# A nanobody against a bacterial NUDIX domain-containing protein

Target, the NUDIX protein: MEKKLIDVYPYRINGKNVEFLILKRSSQKIYANQWRMIGGKVEEGETFWQAALRELKEEISEKPSGFWTVPSVNSFYEHKTDTIHQIPAFAAKIEWTDERIKLDDEHSGYLWVKADQINEYIHWPEQKRLIRLINDILINQQILPEWIIDLK

Starting nanobody, numbered sequentially along its chain: QVQLVESGGGLVQAGGSLRLSCTASGRLVSSVDVAWFRQAPGKERDRVSAISNTGRTTWYHDSVKGRFTISRDNAKNTVYLQMNSLKPEDTAVYYCAADYGILSDDSDKYRYWGQGTQVTVSS

The two are predicted to dock like this:
């Protein structure tokens, strides 16, 4: 049985300042004290993008002000299961505020980091590539209407 | 395609008030951030104020803080710029501009523009 997964890349932006949200796993949970992006499994009856919104709300209690499909996927081969994983990626704009992020109990902390600081925290090459792609789209390119998921 | 229509410009004495409106129509209008830019004769086009698509994030140029207020009514797809305590240096053509998911001070980042409305403040 092949599991369907999603990743969510929350970001905030103010002028030329773009930051990505990373979460620290709780010390009492699997993968303790590791930094990660938001992600999870697609539940029965959900589309990929519906799962992404659910995971965002569950993990940080936030509703995005902008939500779009990243025009690339996180792909890798897992030899133990002879499986090619293709994990859709979603970018979620979070309003830039000084208010604290409310985390679920699976996470003990968070940071807002710039794309050039991501190597200190995220070691998975595909996630780093996707963060840099999102950053480039936001700073140097444009979000295409075809990528936007209308939440209204 | 987003279409923007400005209204509310005109001639006013220094110290007076005007309210500009920018009404959006078309596709994905609930997803756009909106900014007001102004351009005085012989000057560069500068961002005056901006508001996120939800209305929760706003920005003001230092020269207008405390005098101008940006707001939006998403039921009417309309953004307002209330301009109080107007000064002769506020005289300019005012443009509303919109794009998805960026609140940029760079005019090149905005794909959708209104045609502009003249504001003239006499001394």
């Amino acid at each position: 049985m092949e599991k369907k997964l999603i990743d969510v890349y929350p970001y905030r932006i103010n002028g030329k300042n773009v930051e990505f949200l990373i979460l620290k796993r709780s010390s009492q949970k699997i993968y303790a004290n590791q930094w990660r992006m938001i992600g999870g499994k697609v539940e029965e009856g959900e589309t990929f993008w519906q799962a992404a919104l659910r995971e965002l709300k569950e993990e940080i209690s936030e509703k995005p002000s902008g939500f779009w499909t990243v025009p690339s996927v996180n792909s890798f081969y897992e030899h133990k299961t002879d499986t090619i994983h293709q994990i859709p990626a979603f970018a979620a704009k979070i309003e830039w505020t000084d208010e604290r992020i409310k985390l679920d109990d699976e996470h003990s902390g968070y940071l807002w980091v710039k794309a050039d600081q991501i190597n200190e925290y995220i070691h998975w090459p595909e996630q780093k590539r996707l963060i840099r792609l999102i950053n480039d789209i936001l700073i140097n390119q444009q979000i295409l209407p075809e990528w936007i998921i209308d939440l209204k | 395609q987003v279409q923007l229509v400005e209204s509310g410009g005109g001639l006013v004495q220094a110290g007076g008030s005007l309210r500009l409106s920018c009404t959006a129509s078309g596709r994905l209008v609930s997803s756009v951030d909106v900014a007001w830019f102004r351009q005085a004769p012989g000057k560069e086009r500068d961002r005056v104020s901006a508001i996120s698509n939800t209305g929760r994030t706003t920005w003001y140029h230092d020269s207008v803080k405390g005098r101008f207020t940006i707001s939006r009514d998403n039921a009417k797809n309309t953004v307002y710029l209330q301009m109080n305590s107007l000064k002769p240096e506020d005289t300019a053509v005012y443009y509303c501009a919109a794009d998805y998911g960026i609140l940029s001070d760079d005019s090149d980042k905005y794909r959708y523009w209104g045609q502009g409305t003249q504001v003239t403040v006499s001394s």

All structures and changes in binding described here are computed predictions that no measurement has confirmed.

## CDR3 and its neighbouring loops

The first step combines T57N, G101F and K109R, and it outperforms the starting design in silico. In CDR3, Gly101 only grazes the target, whereas Phe101 lies against target Gly66, Trp68, Ile143 and Ile148, a largely nonpolar patch suited to an aromatic ring. Arg109 extends the lysine's backbone hydrogen bonding from target Ile139 to Leu138 and Gln141. In CDR2, Asn57 bonds to the target's Trp96 backbone instead of Glu95. The ring is a plausible contributor, though no replacement is isolated. This design becomes the reference.

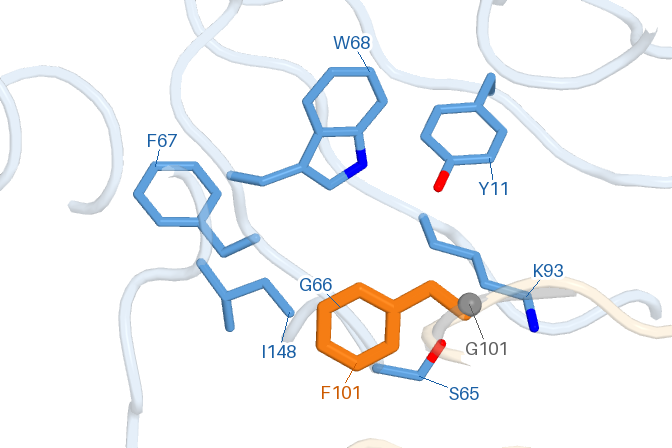
G101F near target Gly66, Trp68 and Ile148, with the old side chain gray, the new one orange and target residues blue. These views use one predicted model apiece and draw its polar contacts as dashes; the text goes by what most predictions agree on, which may be fewer bonds.

With V29A, N53S and D105E, predicted binding is weaker. Binder Asn53 hydrogen-bonds to the backbone of target Ser65, which the shorter serine hardly reaches. Glu105 loses the salt bridge that Asp105 makes with target Lys16, while position 29 has no stable contact either way. The reference stands.

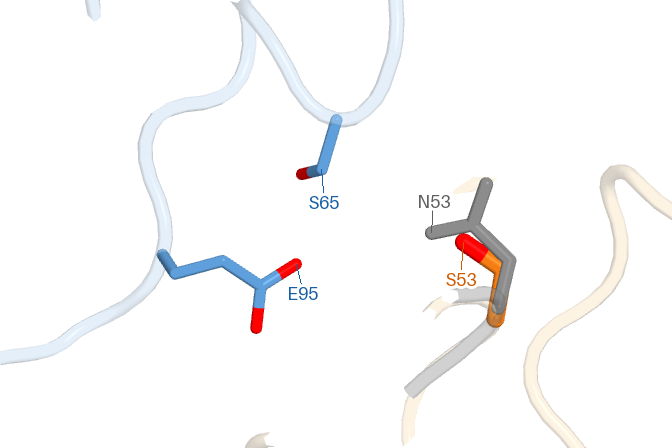
N53S beside target Ser65 and Glu95.

Next come L28K, F101V and R109T, which underperform severely in silico and are dropped. No reliable bound arrangement emerges, so the new contacts are unknown. The step removes the Phe101 ring, the Arg109 side chain, and CDR1 Leu28, which rests on target Pro145, Ile148 and Asp150. Losing these together may leave too little to seat the nanobody.

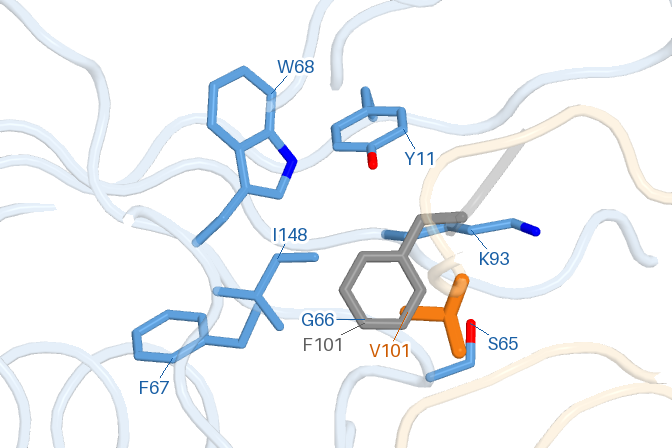
F101V near target Gly66, Trp68, Lys93 and Ile148.

## CDR1 at the target's tail, CDR2 at Glu95

V29A, S31Y, T54L and D105E together give stronger predicted binding. Where Ser31 merely brushes target Ile148, Tyr31 reaches along the C-terminal tail, packing against Asp150 and Lys152 and hydrogen-bonding to Asp150 and the Leu151 backbone. Leu54 gives up threonine's side-chain bond to target Glu95 but packs there and bonds through its own backbone. Ala29 still has no stable contact, and Glu105 again lacks the salt bridge. Since those two also appear in the weaker second step, Tyr31 and Leu54 are the likelier contributors. All four enter the reference.

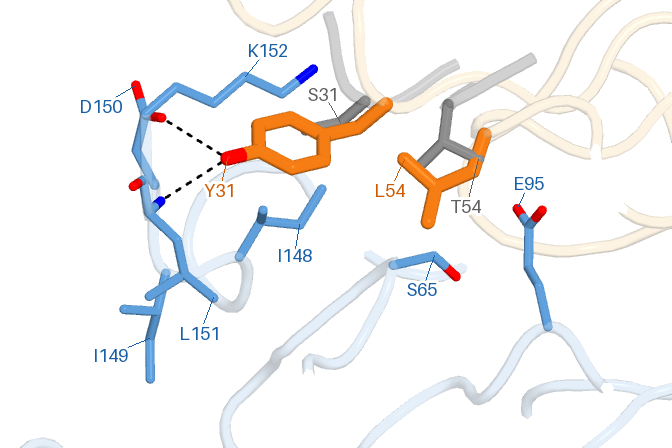
S31Y and T54L with target Ser65, Glu95, Asp150, Leu151 and Lys152.

Predicted binding is much weaker after Y31T, N53W and L54T. Thr31 loses hold of the tail, probably because it is too short. Trp53 keeps the bond to target Ser65 but lacks those that Asn53 now makes with Lys93 and Glu95. Thr54 recovers its original contacts. The reference is unchanged.

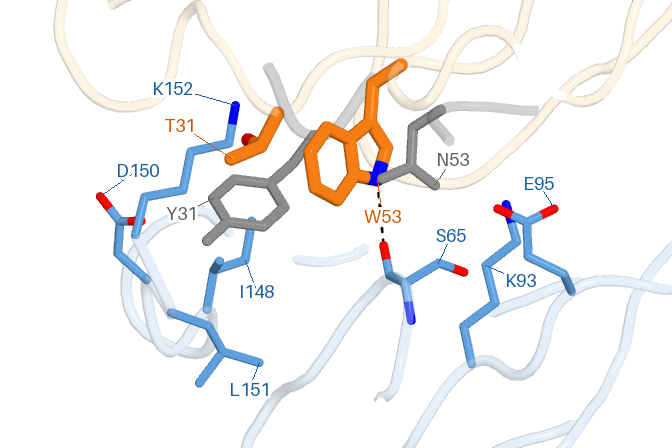
N53W and Y31T with target Ser65, Lys93, Glu95 and Asp150.

## The surface around target Trp68 and Ile148

The step carrying L28G, R56G, F101N and R109K underperforms in silico. Gly28 has no side chain to lay on target Pro145 and Ile148. Gly56 keeps a backbone bond to target Glu95 but loses arginine's packing and its salt bridge to Glu62. Asn101 leaves the Trp68 patch for target Leu138 and Gln141, and Lys109 contacts only Gln141. The new polar contacts do not appear to repay the lost packing.

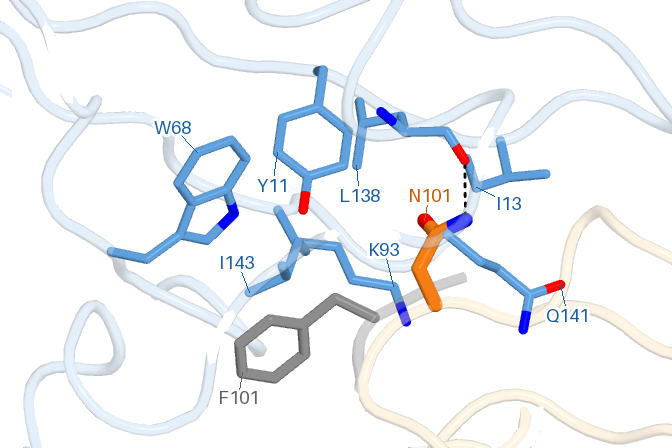
F101N among target Trp68, Leu138, Gln141 and Ile143.

L28G, F101N and R109K, this time with Arg56 intact, also weaken predicted binding. Gly28 is again out of contact, Asn101 sits by target Ile13, Leu138 and Gln141, and Lys109 only packs against Gln141. These three suffice for a loss without R56G, although their shares remain unknown. Neither variant is kept.

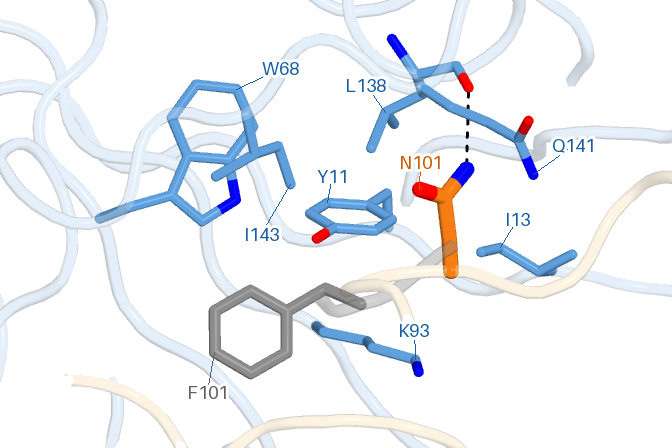
F101N among target Ile13, Trp68, Leu138 and Gln141.

With D33L, N53T and Y100V, the design underperforms the reference by a wide margin in silico. Leu33 cannot replace the salt bridge from Asp33 to target Lys93, and Thr53 loses asparagine's bonds to Lys93 and Ser65. Val100 falls out of touch with target Ile148, on which the tyrosine rests. Stripping polar partners from Lys93 may be costly, but the lost ring could matter too.

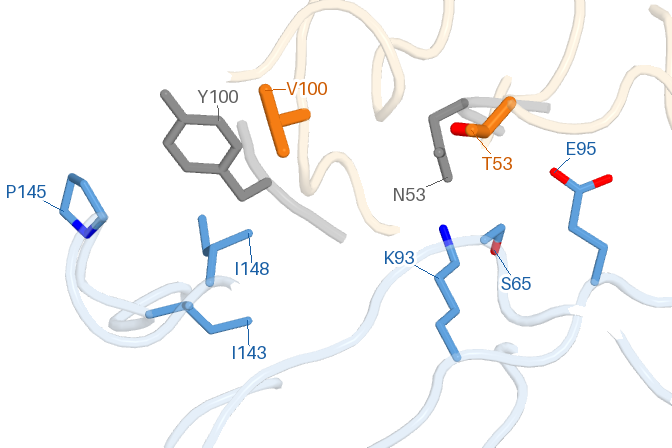
N53T and Y100V with target Ser65, Lys93, Glu95 and Ile148.

R27W, S52N, F101W and L103K make predicted binding far weaker and are set aside. Trp101 touches the same target residues as phenylalanine, Asn52 keeps serine's bond to target Glu95, Trp27 gains packing on Pro145, and Lys103 stays peripheral like the leucine. These contacts do little to explain the loss. Elsewhere, binder Asp33 and Asn53 both release target Lys93, perhaps because a bulkier side chain disturbs the fit.

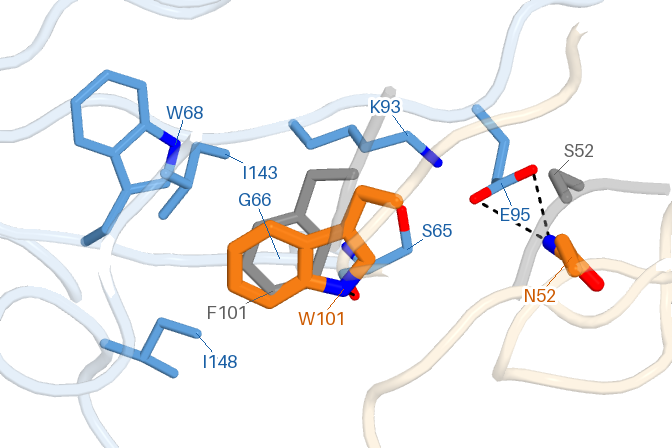
F101W and S52N with target Trp68, Lys93, Glu95 and Ile148.

## CDR3 near target Lys16, and the CDR2 contacts

The CDR3 replacements S104L, D106T and S107N outperform the reference in silico. None of the old residues has a lasting target contact, and of the new ones only Thr106 does, against Lys16. Nearby, binder Ile102 gains packing on target Gln141, Leu103 on Ile13, and Tyr100 on Pro145, while Arg109 loses its bond to Leu138. The benefit may therefore come indirectly, from how the loop settles. This is the new reference.

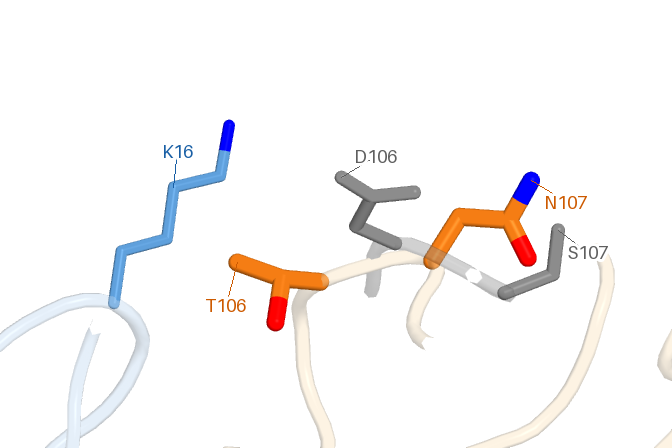
S107N and D106T near target Lys16.

L54S, R56K, Y100H and R111L leave predicted binding about the same, so the reference stays. Ser54 hydrogen-bonds to target Glu95, while Lys56 packs there without arginine's bonds. His100 retains target Ile148 but not Pro145, and Leu111 retains Pro145 but loses the Ile143 backbone bond. These positions seem tolerant, unless gains and losses cancel.

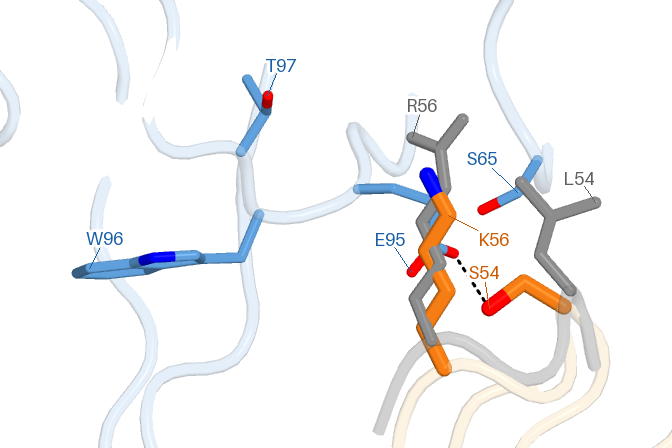
R56K and L54S beside target Ser65, Glu95 and Thr97.

For L28P, L54S, R109Q and R111Q, predicted binding is much weaker. Pro28 loses leucine's packing along the target's tail, and binder Tyr31 loses its bonds to Asp150 and Leu151. Ser54 still bonds to target Glu95, Gln109 keeps the backbone link to Gln141, and Gln111 shifts its bond from Ile143 to Gln141. Since L54S is tolerated in the previous step, a CDR1 disturbed by proline is a likelier cause. Nothing is carried forward.

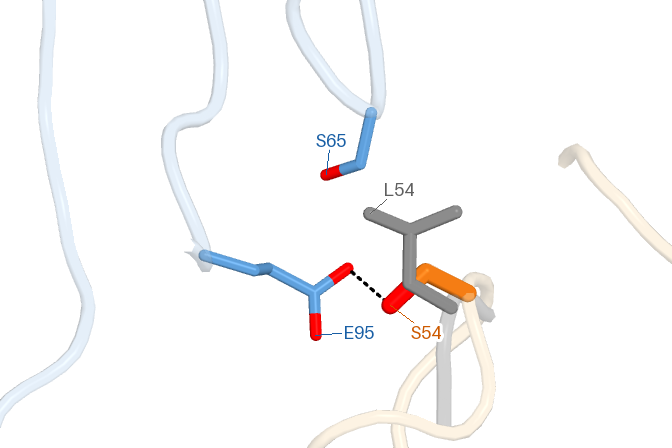
L54S beside target Ser65 and Glu95.

## Target Lys93, the tail and the flank of CDR3

The combination D33G, Y100W and L103I underperforms in silico and is not adopted. Trp100 adds target Ile143 to the tyrosine's contacts, and Ile103 keeps Ile13 and Leu138 while exchanging Lys16 and Val18 for Ile139. Gly33 forfeits the salt bridge to target Lys93. That loss may outweigh both the added packing and the relief from having Asp33 near the like-charged target Glu95.

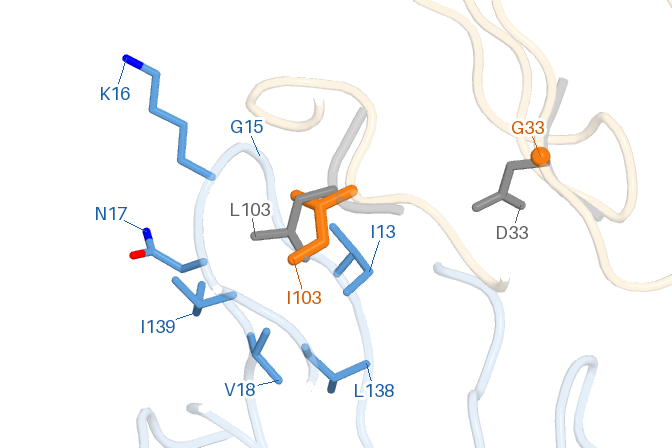
L103I and D33G, with target Ile13, Lys16, Val18 and Leu138 drawn.

Y31I, I102V, R109Y and R111I underperform heavily in silico. Ile31 touches target Ile148 but has no hydroxyl to reproduce tyrosine's hydrogen bonding to the tail. The smaller Val102 only skims target Gln141, and Ile111 loses both Ile143 and Pro145. Tyr109 preserves the backbone bond to Gln141. Contacts thin in both CDR1 and CDR3, so the cost cannot be assigned to one site. The reference holds.

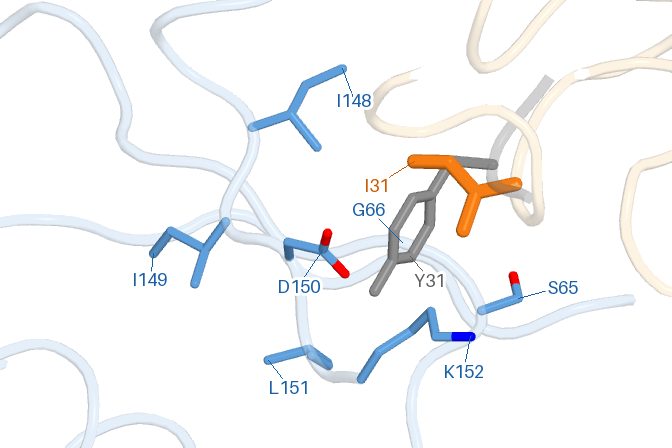
Y31I beside target Ile148, Asp150, Leu151 and Lys152.

After L28A, N53T, L54S and R109Q, predicted binding is far weaker than for the reference. Ala28 reaches only target Ile148, and Thr53 makes none of asparagine's bonds to Ser65, Lys93 and Glu95. Ser54 and Gln109 keep their backbone bonds to the target, which points toward positions 28 and 53 as the probable sources of the loss.

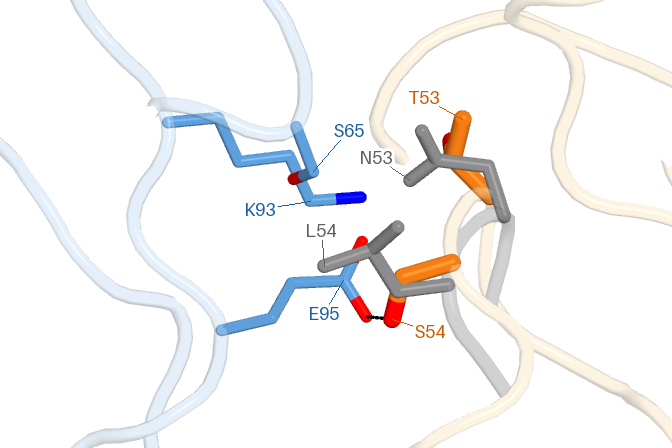
N53T and L54S beside target Ser65, Lys93 and Glu95.

L103I, D108Y and R109E perform about level with the reference in silico and are not retained. Ile103 packs against target Ile13, Lys16 and Ile139, and position 108 stays at the fringe of Gln141. Glu109 keeps the backbone bond to target Gln141 despite its reversed charge, suggesting that arginine is dispensable in this loop. Tolerance of L103I here also shifts suspicion for the earlier loss toward D33G or Y100W.

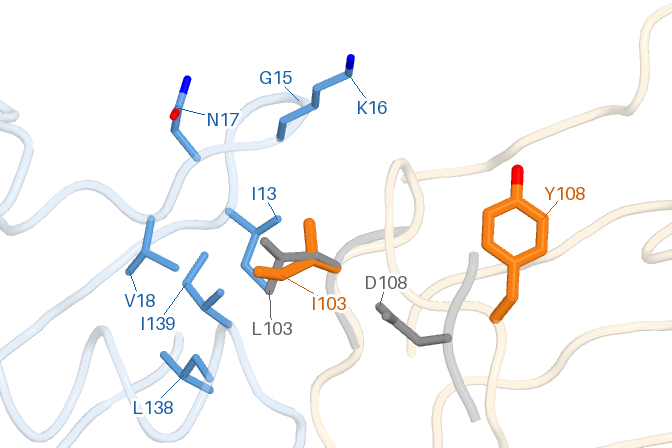
L103I and D108Y, with target Ile13, Lys16, Leu138 and Ile139 drawn.

## The whole interface

The best design is the reference established by S104L, D106T and S107N, which also carries V29A, S31Y, T54L, T57N, G101F, D105E and K109R. Its modelled interface is confident, and its predicted binding is far stronger than that of the starting nanobody.

Final sequence: QVQLVESGGGLVQAGGSLRLSCTASGRLASYVDVAWFRQAPGKERDRVSAISNLGRNTWYHDSVKGRFTISRDNAKNTVYLQMNSLKPEDTAVYYCAADYFILLETNDRYRYWGQGTQVTVSS

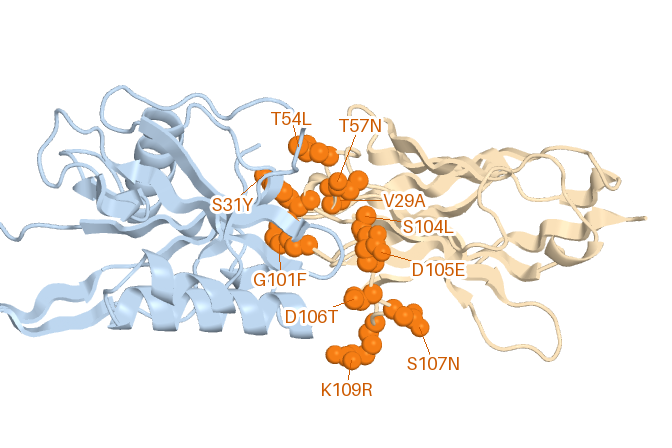
The final complex, with the target pale blue, the binder pale orange and side chains that differ from the start as orange spheres.

Because replacements always come in groups, each positional preference is an inference. The predictions favor nonpolar coverage of two adjoining target surfaces, with binder Phe101 on Gly66, Trp68, Ile143 and Ile148, and binder Leu28 on Pro145, Ile148 and Asp150. Every variant that replaces either one fares worse, even with tryptophan at 101. The target's tail suits a long aromatic side chain that can also hydrogen-bond, as Tyr31 does at Asp150 and Leu151.

The polar part of the site appears to need an acid at binder position 33 for target Lys93, and asparagine at 53 to link target Ser65, Lys93 and Glu95. Binder positions 54, 56, 109 and 111 look more flexible, with 54 and 109 bonding through their backbones. A ring at 100 and an aliphatic side chain at 103 support the edges. The predictions argue against shrinking the side chains at 28, 31 and 101, placing proline or lysine at 28, or leaving target Lys93 without its polar partners.